# Fitting a minibinder to HisH, residue by residue

The target is HisH, a subunit of imidazole glycerol phosphate synthase, from Nitrososphaerota: MVRLALYDYGAGNIFSLKNSFEKRGATVQVINSLSNDDNNYSGLLLPGVGSFDTAMHSLSADMIHSYVKDTMPVLGICLGMEMFFERSQEGSCKGLSIMNGEVVSLPDTMKVPHMGWNSLHIQHSGTLLDGMDDGSWMYFVHSYMAKPNDDSLVTATSDYGIRVPAVVEYRNYFGTQFHPEKSGASGGIILDNFMRECSH

The starting design is a minibinder of 78 residues: SEYEKEVEKLFEFIKEHREDMDPQEIFKILEKAVKYLMKEGKSPKETVKILESLTKKNGMDEFNENTFENMVKRYLAQ

This is the structural model for those sequences.
Amino acid sequence: MVRLALYDYGAGNIFSLKNSFEKRGATVQVINSLSNDDNNYSGLLLPGVGSFDTAMHSLSADMIHSYVKDTMPVLGICLGMEMFFERSQEGSCKGLSIMNGEVVSLPDTMKVPHMGWNSLHIQHSGTLLDGMDDGSWMYFVHSYMAKPNDDSLVTATSDYGIRVPAVVEYRNYFGTQFHPEKSGASGGIILDNFMRECSH
Amino acid sequence: SEYEKEVEKLFEFIKEHREDMDPQEIFKILEKAVKYLMKEGKSPKETVKILESLTKKNGMDEFNENTFENMVKRYLAQ
Repeated sequence: MVRLALYDYGAGNIFSLKNSFEKRGATVQVINSLSNDDNNYSGLLLPGVGSFDTAMHSLSADMIHSYVKDTMPVLGICLGMEMFFERSQEGSCKGLSIMNGEVVSLPDTMKVPHMGWNSLHIQHSGTLLDGMDDGSWMYFVHSYMAKPNDDSLVTATSDYGIRVPAVVEYRNYFGTQFHPEKSGASGGIILDNFMRECSH
Repeated sequence: SEYEKEVEKLFEFIKEHREDMDPQEIFKILEKAVKYLMKEGKSPKETVKILESLTKKNGMDEFNENTFENMVKRYLAQ
């Protein structure tokens, strides 16, 4: 039984993600503090709700490293993926700095936010994309995009006037710019792959 | 045209059943609609414009201009 901690930054609207994992057989517990001594979770979820600064006021790199160390898988969705980087144009707080690079506004040559269905161009499967067909459709809703310093972190992209990093992986940290919990059967593959990683 | 009416029937089917459909099933139907319009001689831009208009008419705004541009691109790449 995979037991997941879902971090609530206080921004609300986390039930879609929680329900998606529970329907797949996980136990999901909402938490609002990483200083709790009870750390028997298989994985950590950083959801895509709220603002960058609101989320970063409730977390620090030291707190998350102490909580997950080098072993507990972390899935960051949308905002949660953006938090992995060093900084964001959305706000003024430093990010978690787990991945080198920054988060920048989408260029205004396209509609912002990037909202709706878009397809993946898979660079390599990594953990999250195991068994995923190239061109699979995912649901995006975001105004900012990652600019990693190291392109090897990027396992998939989407075309939105420019190349948008869609999936990133580094050590025990996994991120999606899209919302797999809103992406139907193809998004379910991502959730299953994360759960499998949490079972190690 | 007759082919545009066929595509409209596909959108009415989606509208009627979409709460019971996985989104990937909807994409298979939309890809069929792209194929119909392209084989009838619509340009890539015409095809996108027609499909975007139909998604707006049917309250399917999550399938937008960029969605259809990428579908047409994939069709042409085969």

The site on HisH centers on two strand tryptophans, Trp117 and Trp137. Around them lie backbone groups available for hydrogen bonding, the charged side chains of Lys111 and Asp159, and a run of small residues, Ser183 to Ser186, where a loop enters a helix. The binder meets this surface with its second and fourth helices and nearby loops. Every residue below with a number over 100 belongs to the target, and the rest belong to the binder.

Nothing here has been measured in a lab: the structures and all effects on binding are a model's predictions. Each trial modifies the best design so far, called the current lead.

## The second helix and the loop before it

Binder Asp22 rests against Gly184 and Ala185 and hydrogen bonds to the Ala185 backbone. How does Asp22Leu alter the interaction with the target?

The predicted interaction is greatly diminished, and the starting design remains the lead. The model cannot place the variant reliably. Leucine is close to aspartate in shape, but its side chain cannot hydrogen bond, which may explain the loss.

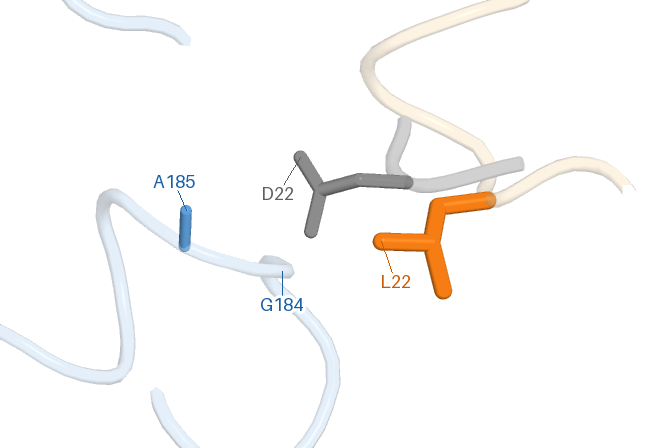
Asp22Leu is shown with the old side chain in gray, the new one in orange, and target Gly184 and Ala185 in blue. Each close-up shows one of several predicted models, with close polar atoms joined by dashes; a bond that most other predictions lack is treated as absent in the text.

Suppose the same aspartate is changed by Asp22Ile, together with Met71Tyr in the fourth helix, where methionine lies against Trp137. What happens to binding?

It would probably weaken a great deal, so neither change is kept. No dependable bound structure emerges. Either change could be responsible, although two losses involving a hydrophobic residue at 22 suggest that its polar contact matters.

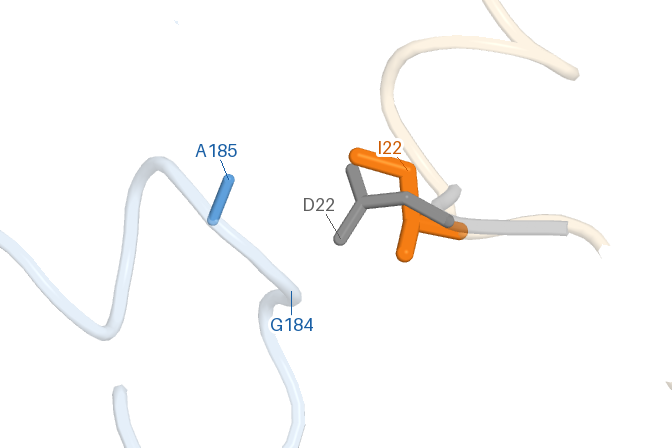
Asp22Ile appears beside target Gly184 and Ala185, with the variant overlaid on the earlier design's pose.

Along the second helix, binder Phe27 touches both Trp117 and Trp137. Does the binder attach better after Phe27His?

No, it is predicted to attach about as before, and phenylalanine stays. Histidine reaches both tryptophans too, so a smaller, more polar ring seems able to do the same job.

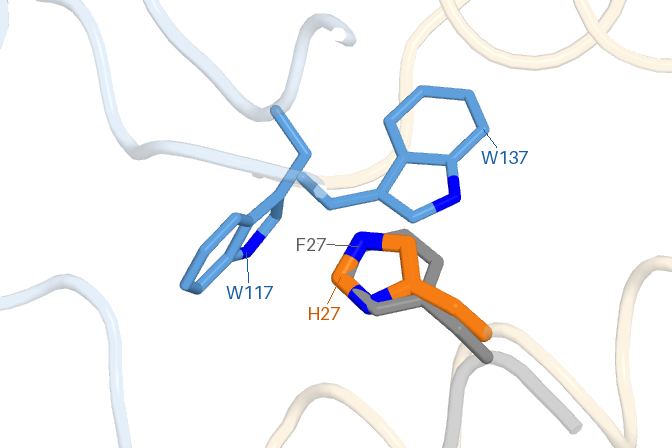
Phe27His is shown with target Trp117 and Trp137.

Binder Gln24 hydrogen bonds to Ser186 and to the backbones of Trp137 and Ser183. What does Gln24Pro do to the interaction?

The computed interaction is sharply diminished, and the change is dropped. The binder's position becomes uncertain. Proline lacks glutamine's side-chain amide and also restricts the backbone, so lost hydrogen bonds and altered local geometry are both plausible causes.

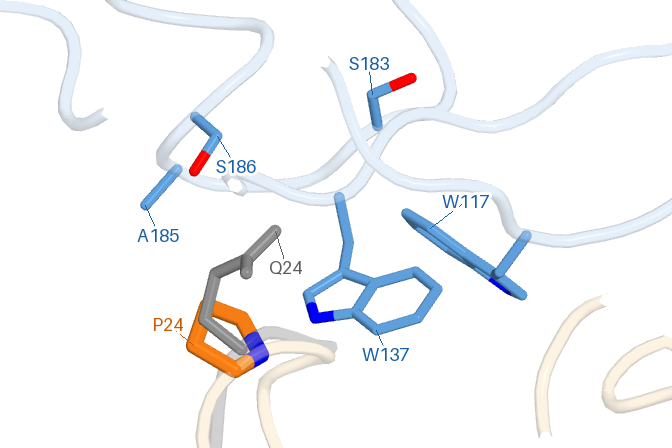
Gln24Pro is shown among target Trp117, Trp137, Ser183, Ala185 and Ser186.

## The fourth helix against the strands

Binder Arg74 sits against Gly135 and hydrogen bonds to its backbone. If Arg74Met is introduced, what happens to binding?

It would likely improve, and this variant becomes the current lead. Methionine gives up the hydrogen bond but touches Trp137 as well as Gly135. Its flexible, nonpolar chain probably suits the tryptophan ring.

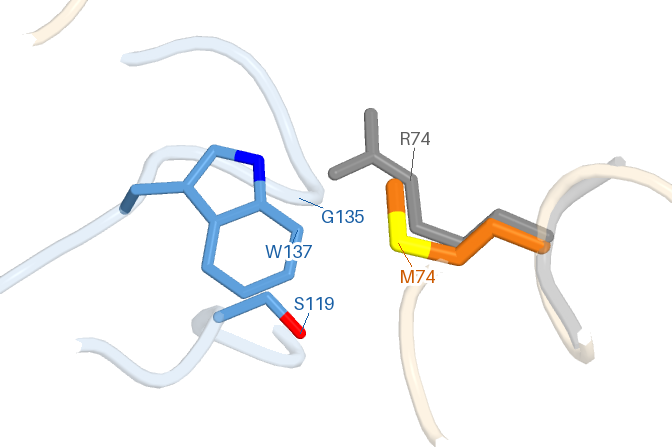
Arg74Met is shown with target Ser119, Gly135 and Trp137.

One turn earlier, binder Asn70 hydrogen bonds to Asn118 and the Asp159 backbone. Does Asn70Gln help the binder attach?

No, the model has it attaching far less well, so asparagine stays. There is no trustworthy pose to inspect. Glutamine carries the same amide one carbon farther out, which may be a poor fit for the hydrogen bonds of this particular lead.

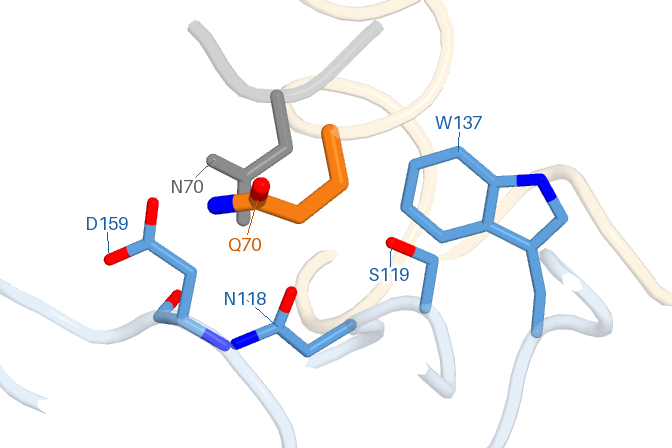
Asn70Gln is overlaid on the earlier design's pose, near target Asn118, Ser119, Trp137 and Asp159.

## Around the two tryptophans

Binder Phe27 contacts both tryptophans, while loop residue Glu62 leans on Trp117 and shares a backbone-to-backbone hydrogen bond with it. How do Phe27Val and Glu62Gln together alter the interaction?

The predicted interaction is greatly enhanced, and both changes enter the current lead. Val27 still touches both rings, and Gln62 lies against Trp117 and hydrogen bonds to it. Elsewhere, binder Gln24 gains contact with Gly184, and Glu31 forms a hydrogen bond to Trp137. The smaller valine may let the second helix settle closer, but this trial cannot divide the credit between the changes.

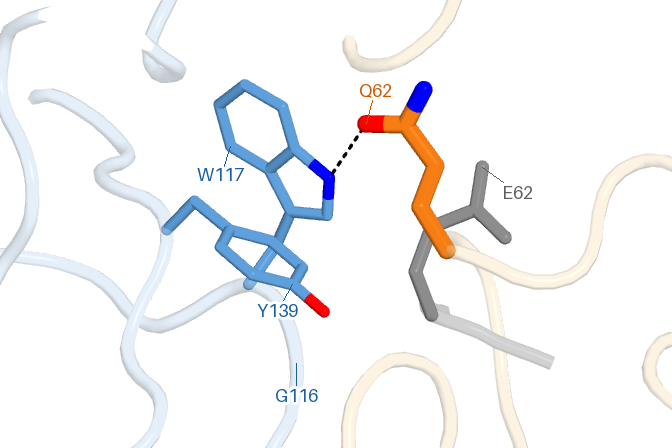
Glu62Gln is shown with target Gly116, Trp117 and Tyr139.

Binder Pro23 touches Trp117 and Gly184, Phe63 touches Trp117, and Met71 touches Trp137. Suppose Pro23Tyr, Phe63Leu and Met71Phe arrive together. How does binding respond?

It would probably become much weaker, and all three are discarded. The model finds no convincing arrangement for the complex. New aromatic rings could crowd the tryptophans while leucine removes an existing aromatic contact, though no single change is isolated.

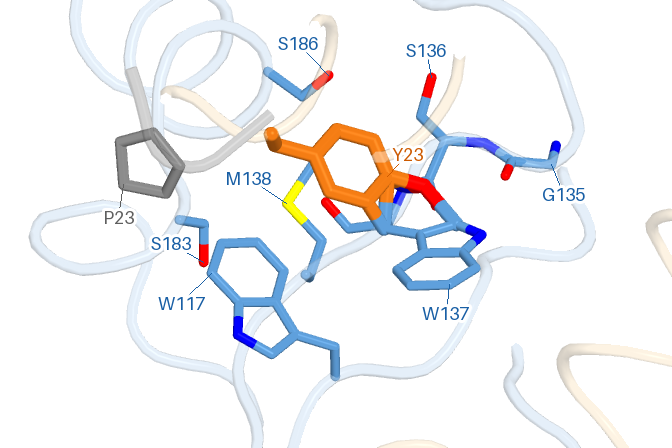
Pro23Tyr is shown with target residues including Trp117, Trp137, Ser183 and Ser186.

In the current lead, binder Asn70 now hydrogen bonds to the Trp117 backbone and touches Asn118 and Trp137. Does the binder attach better with Asn70Gln in this setting?

No, its modelled attachment is about the same, and the lead is unchanged. Gln70 keeps only the Trp137 contact. A change that was very costly earlier is now tolerated, perhaps because the contacts gained with Val27 and Gln62 make the interface less dependent on position 70.

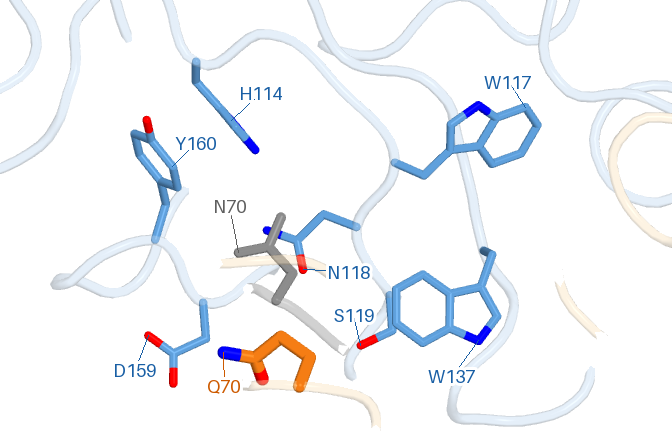
Asn70Gln is shown with target residues including Trp117, Asn118, Trp137 and Asp159.

## Charged side chains and their neighbors

On the fourth helix, binder Glu65 forms a salt bridge with Lys111, Lys73 forms one with Asp159, and Glu69 has no consistent partner. What effect do Glu65Tyr, Glu69Trp and Lys73Trp have on the interaction?

It is predicted to be diminished, so the lead stands. Tyr65 only grazes Lys111, Trp69 just brushes Met110, and Trp73 makes no lasting contact. The likely cost is the exchange of two charge pairs for large rings that find little to rest on.

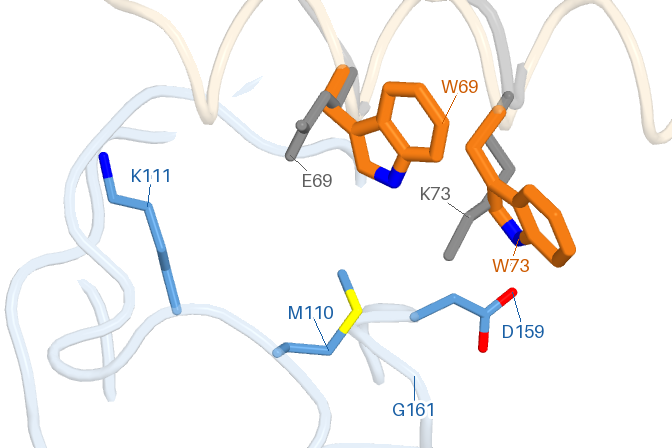
Lys73Trp and Glu69Trp are shown with target Met110, Lys111, Asp159 and Gly161.

Binder Glu31 lies against Trp137 and hydrogen bonds to it. What would happen to binding if Glu31Lys reversed its charge?

The model expects little change at all, and glutamate is retained. Lysine loses the hydrogen bond but still touches the ring, suggesting that neither this bond nor the negative charge is essential.

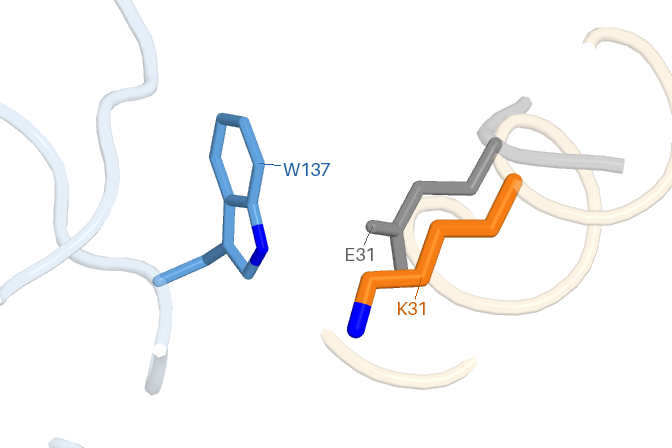
Glu31Lys is shown beside target Trp137.

Binder Leu54, in the third helix, has no stable target contact. Gln62 hydrogen bonds to Trp117, and Met74 touches Ser119, Gly135 and Trp137. Does the binder attach better with Leu54Phe plus two reversions, Gln62Glu and Met74Arg?

Yes, it is predicted to attach better, and all three changes pass into the current lead. Arg74 covers the same residues as methionine and restores the hydrogen bond to the Gly135 backbone. Glu62 now rests on Tyr139, while Phe54 still has no regular target partner.

Arginine may be more useful than before because it now reaches Trp137, and phenylalanine might act through the binder's own fold. Their separate effects, and that of Glu62, are unknown.

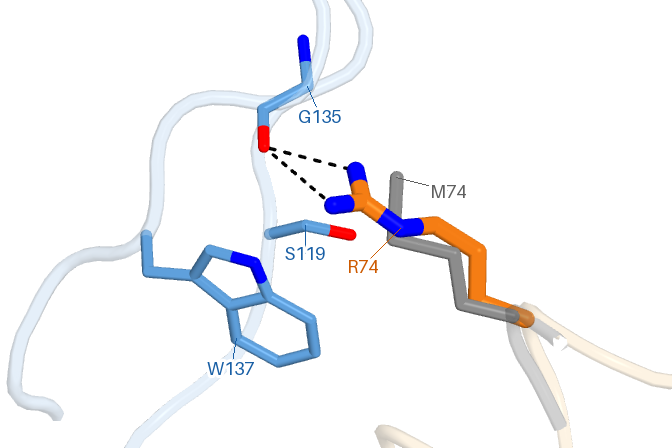
Met74Arg is shown with target Ser119, Gly135 and Trp137.

## Along the target's exposed backbone

Binder Glu62 touches Tyr139, Asn64 hydrogen bonds to the Met115 backbone, and Glu65 pairs with Lys111. How do Glu62Asp, Asn64Glu and Glu65Asn affect the interaction?

The modelled interaction is diminished, and none is carried forward. Asp62 hydrogen bonds through its backbone to Trp117, Glu64 hardly reaches Met115, and Asn65 lies against Met115. Binder Asn66 also gains contact and a backbone hydrogen bond with that methionine. These additions apparently fail to repay the loss of the salt bridge, the Asn64 bond and the Tyr139 contact.

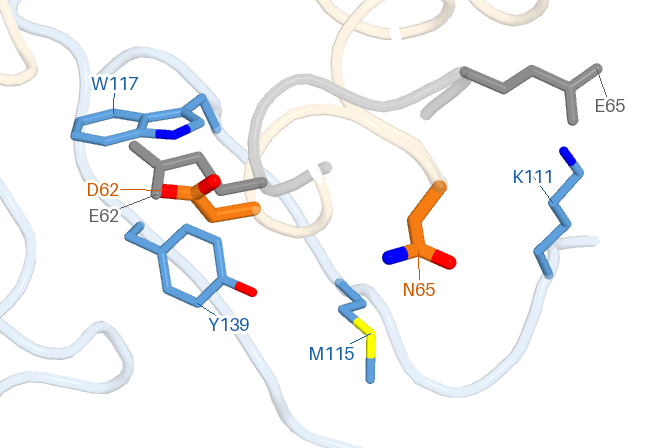
Glu62Asp and Glu65Asn are shown with target Lys111, Met115, Trp117 and Tyr139.

Binder Val27 contacts both tryptophans, Asn64 bonds to the Met115 backbone, and Asn70 bonds to the Trp117 backbone while touching Asn118. Suppose Val27Leu, Asn64Pro and Asn70Glu are introduced. What becomes of binding?

It would probably weaken, so the current lead holds. Leu27 keeps both tryptophan contacts, Pro64 meets Met115 and Gly116, and Glu70 meets Asn118 and Trp137. Binder Glu62 gains a backbone hydrogen bond to Trp117, but Asn66 no longer rests on Tyr160, nor Arg74 on Ser119 and Gly135. Both replaced asparagines lose their hydrogen bonds, which may shift the fourth helix, although leucine could also contribute.

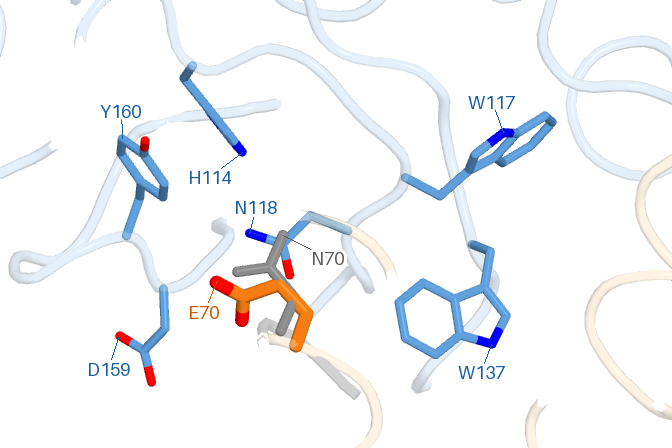
Asn70Glu is shown with target residues including Trp117, Asn118, Trp137 and Tyr160.

Binder Arg74 lies across Ser119, Gly135 and Trp137 and hydrogen bonds to the Gly135 backbone. Is attachment better after Arg74Leu?

No, it is predicted to be far poorer, and arginine stays. The model cannot settle on a binding position. The missing hydrogen bond is unlikely to be the whole explanation, since methionine did well without it in an earlier lead. Shorter, branched leucine may lack the reach and flexibility that methionine and arginine share.

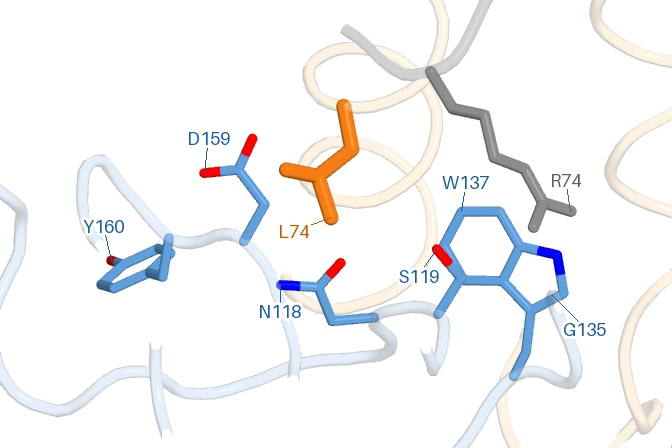
Arg74Leu is overlaid on the earlier design's pose, with target residues including Ser119, Gly135 and Trp137.

## The whole interface

The best design overall comes from the trial combining Leu54Phe, Gln62Glu and Met74Arg: SEYEKEVEKLFEFIKEHREDMDPQEIVKILEKAVKYLMKEGKSPKETVKILESFTKKNGMDEFNENTFENMVKRYLAQ

Because positions 62 and 74 return to their original residues, it differs from the start only by Phe27Val and Leu54Phe. Its predicted binding is nevertheless far better, and the model is confident about its interface.

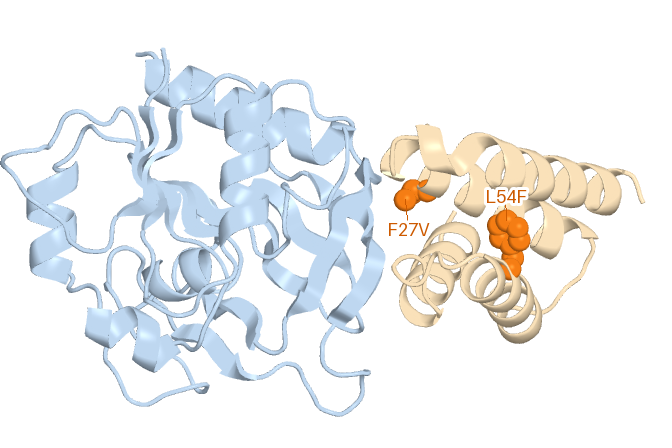
The final complex is shown with the target in pale blue, the binder in pale orange, and the Phe27Val and Leu54Phe side chains as orange spheres.

The predictions favor a binder that covers Trp117 and Trp137 with nonpolar side chains, here Pro23, Val27, Phe63 and Met71. Position 27 does not need a ring. Compact valine appears in the best design, as does phenylalanine at 54 outside the interface, though neither is tested alone. At 74, the model prefers a long, flexible chain such as arginine or methionine to leucine.

Around that center, the predictions favor polar side chains that hydrogen bond to the target's backbone. The clearest cases are Asp22 and Gln24. Support for Asn64 comes only from combined changes, and the need for Asn70 depends on its surroundings. Glu65 and Glu69 both pair with Lys111 in the best design, so acidic residues look suitable there, while position 31 tolerates either charge.

The modelled losses argue against a hydrophobic residue at 22, proline at 24, reshaping positions 23, 63 and 71 together with new rings at 23 and 71, and trading salt bridges for bulky aromatic side chains.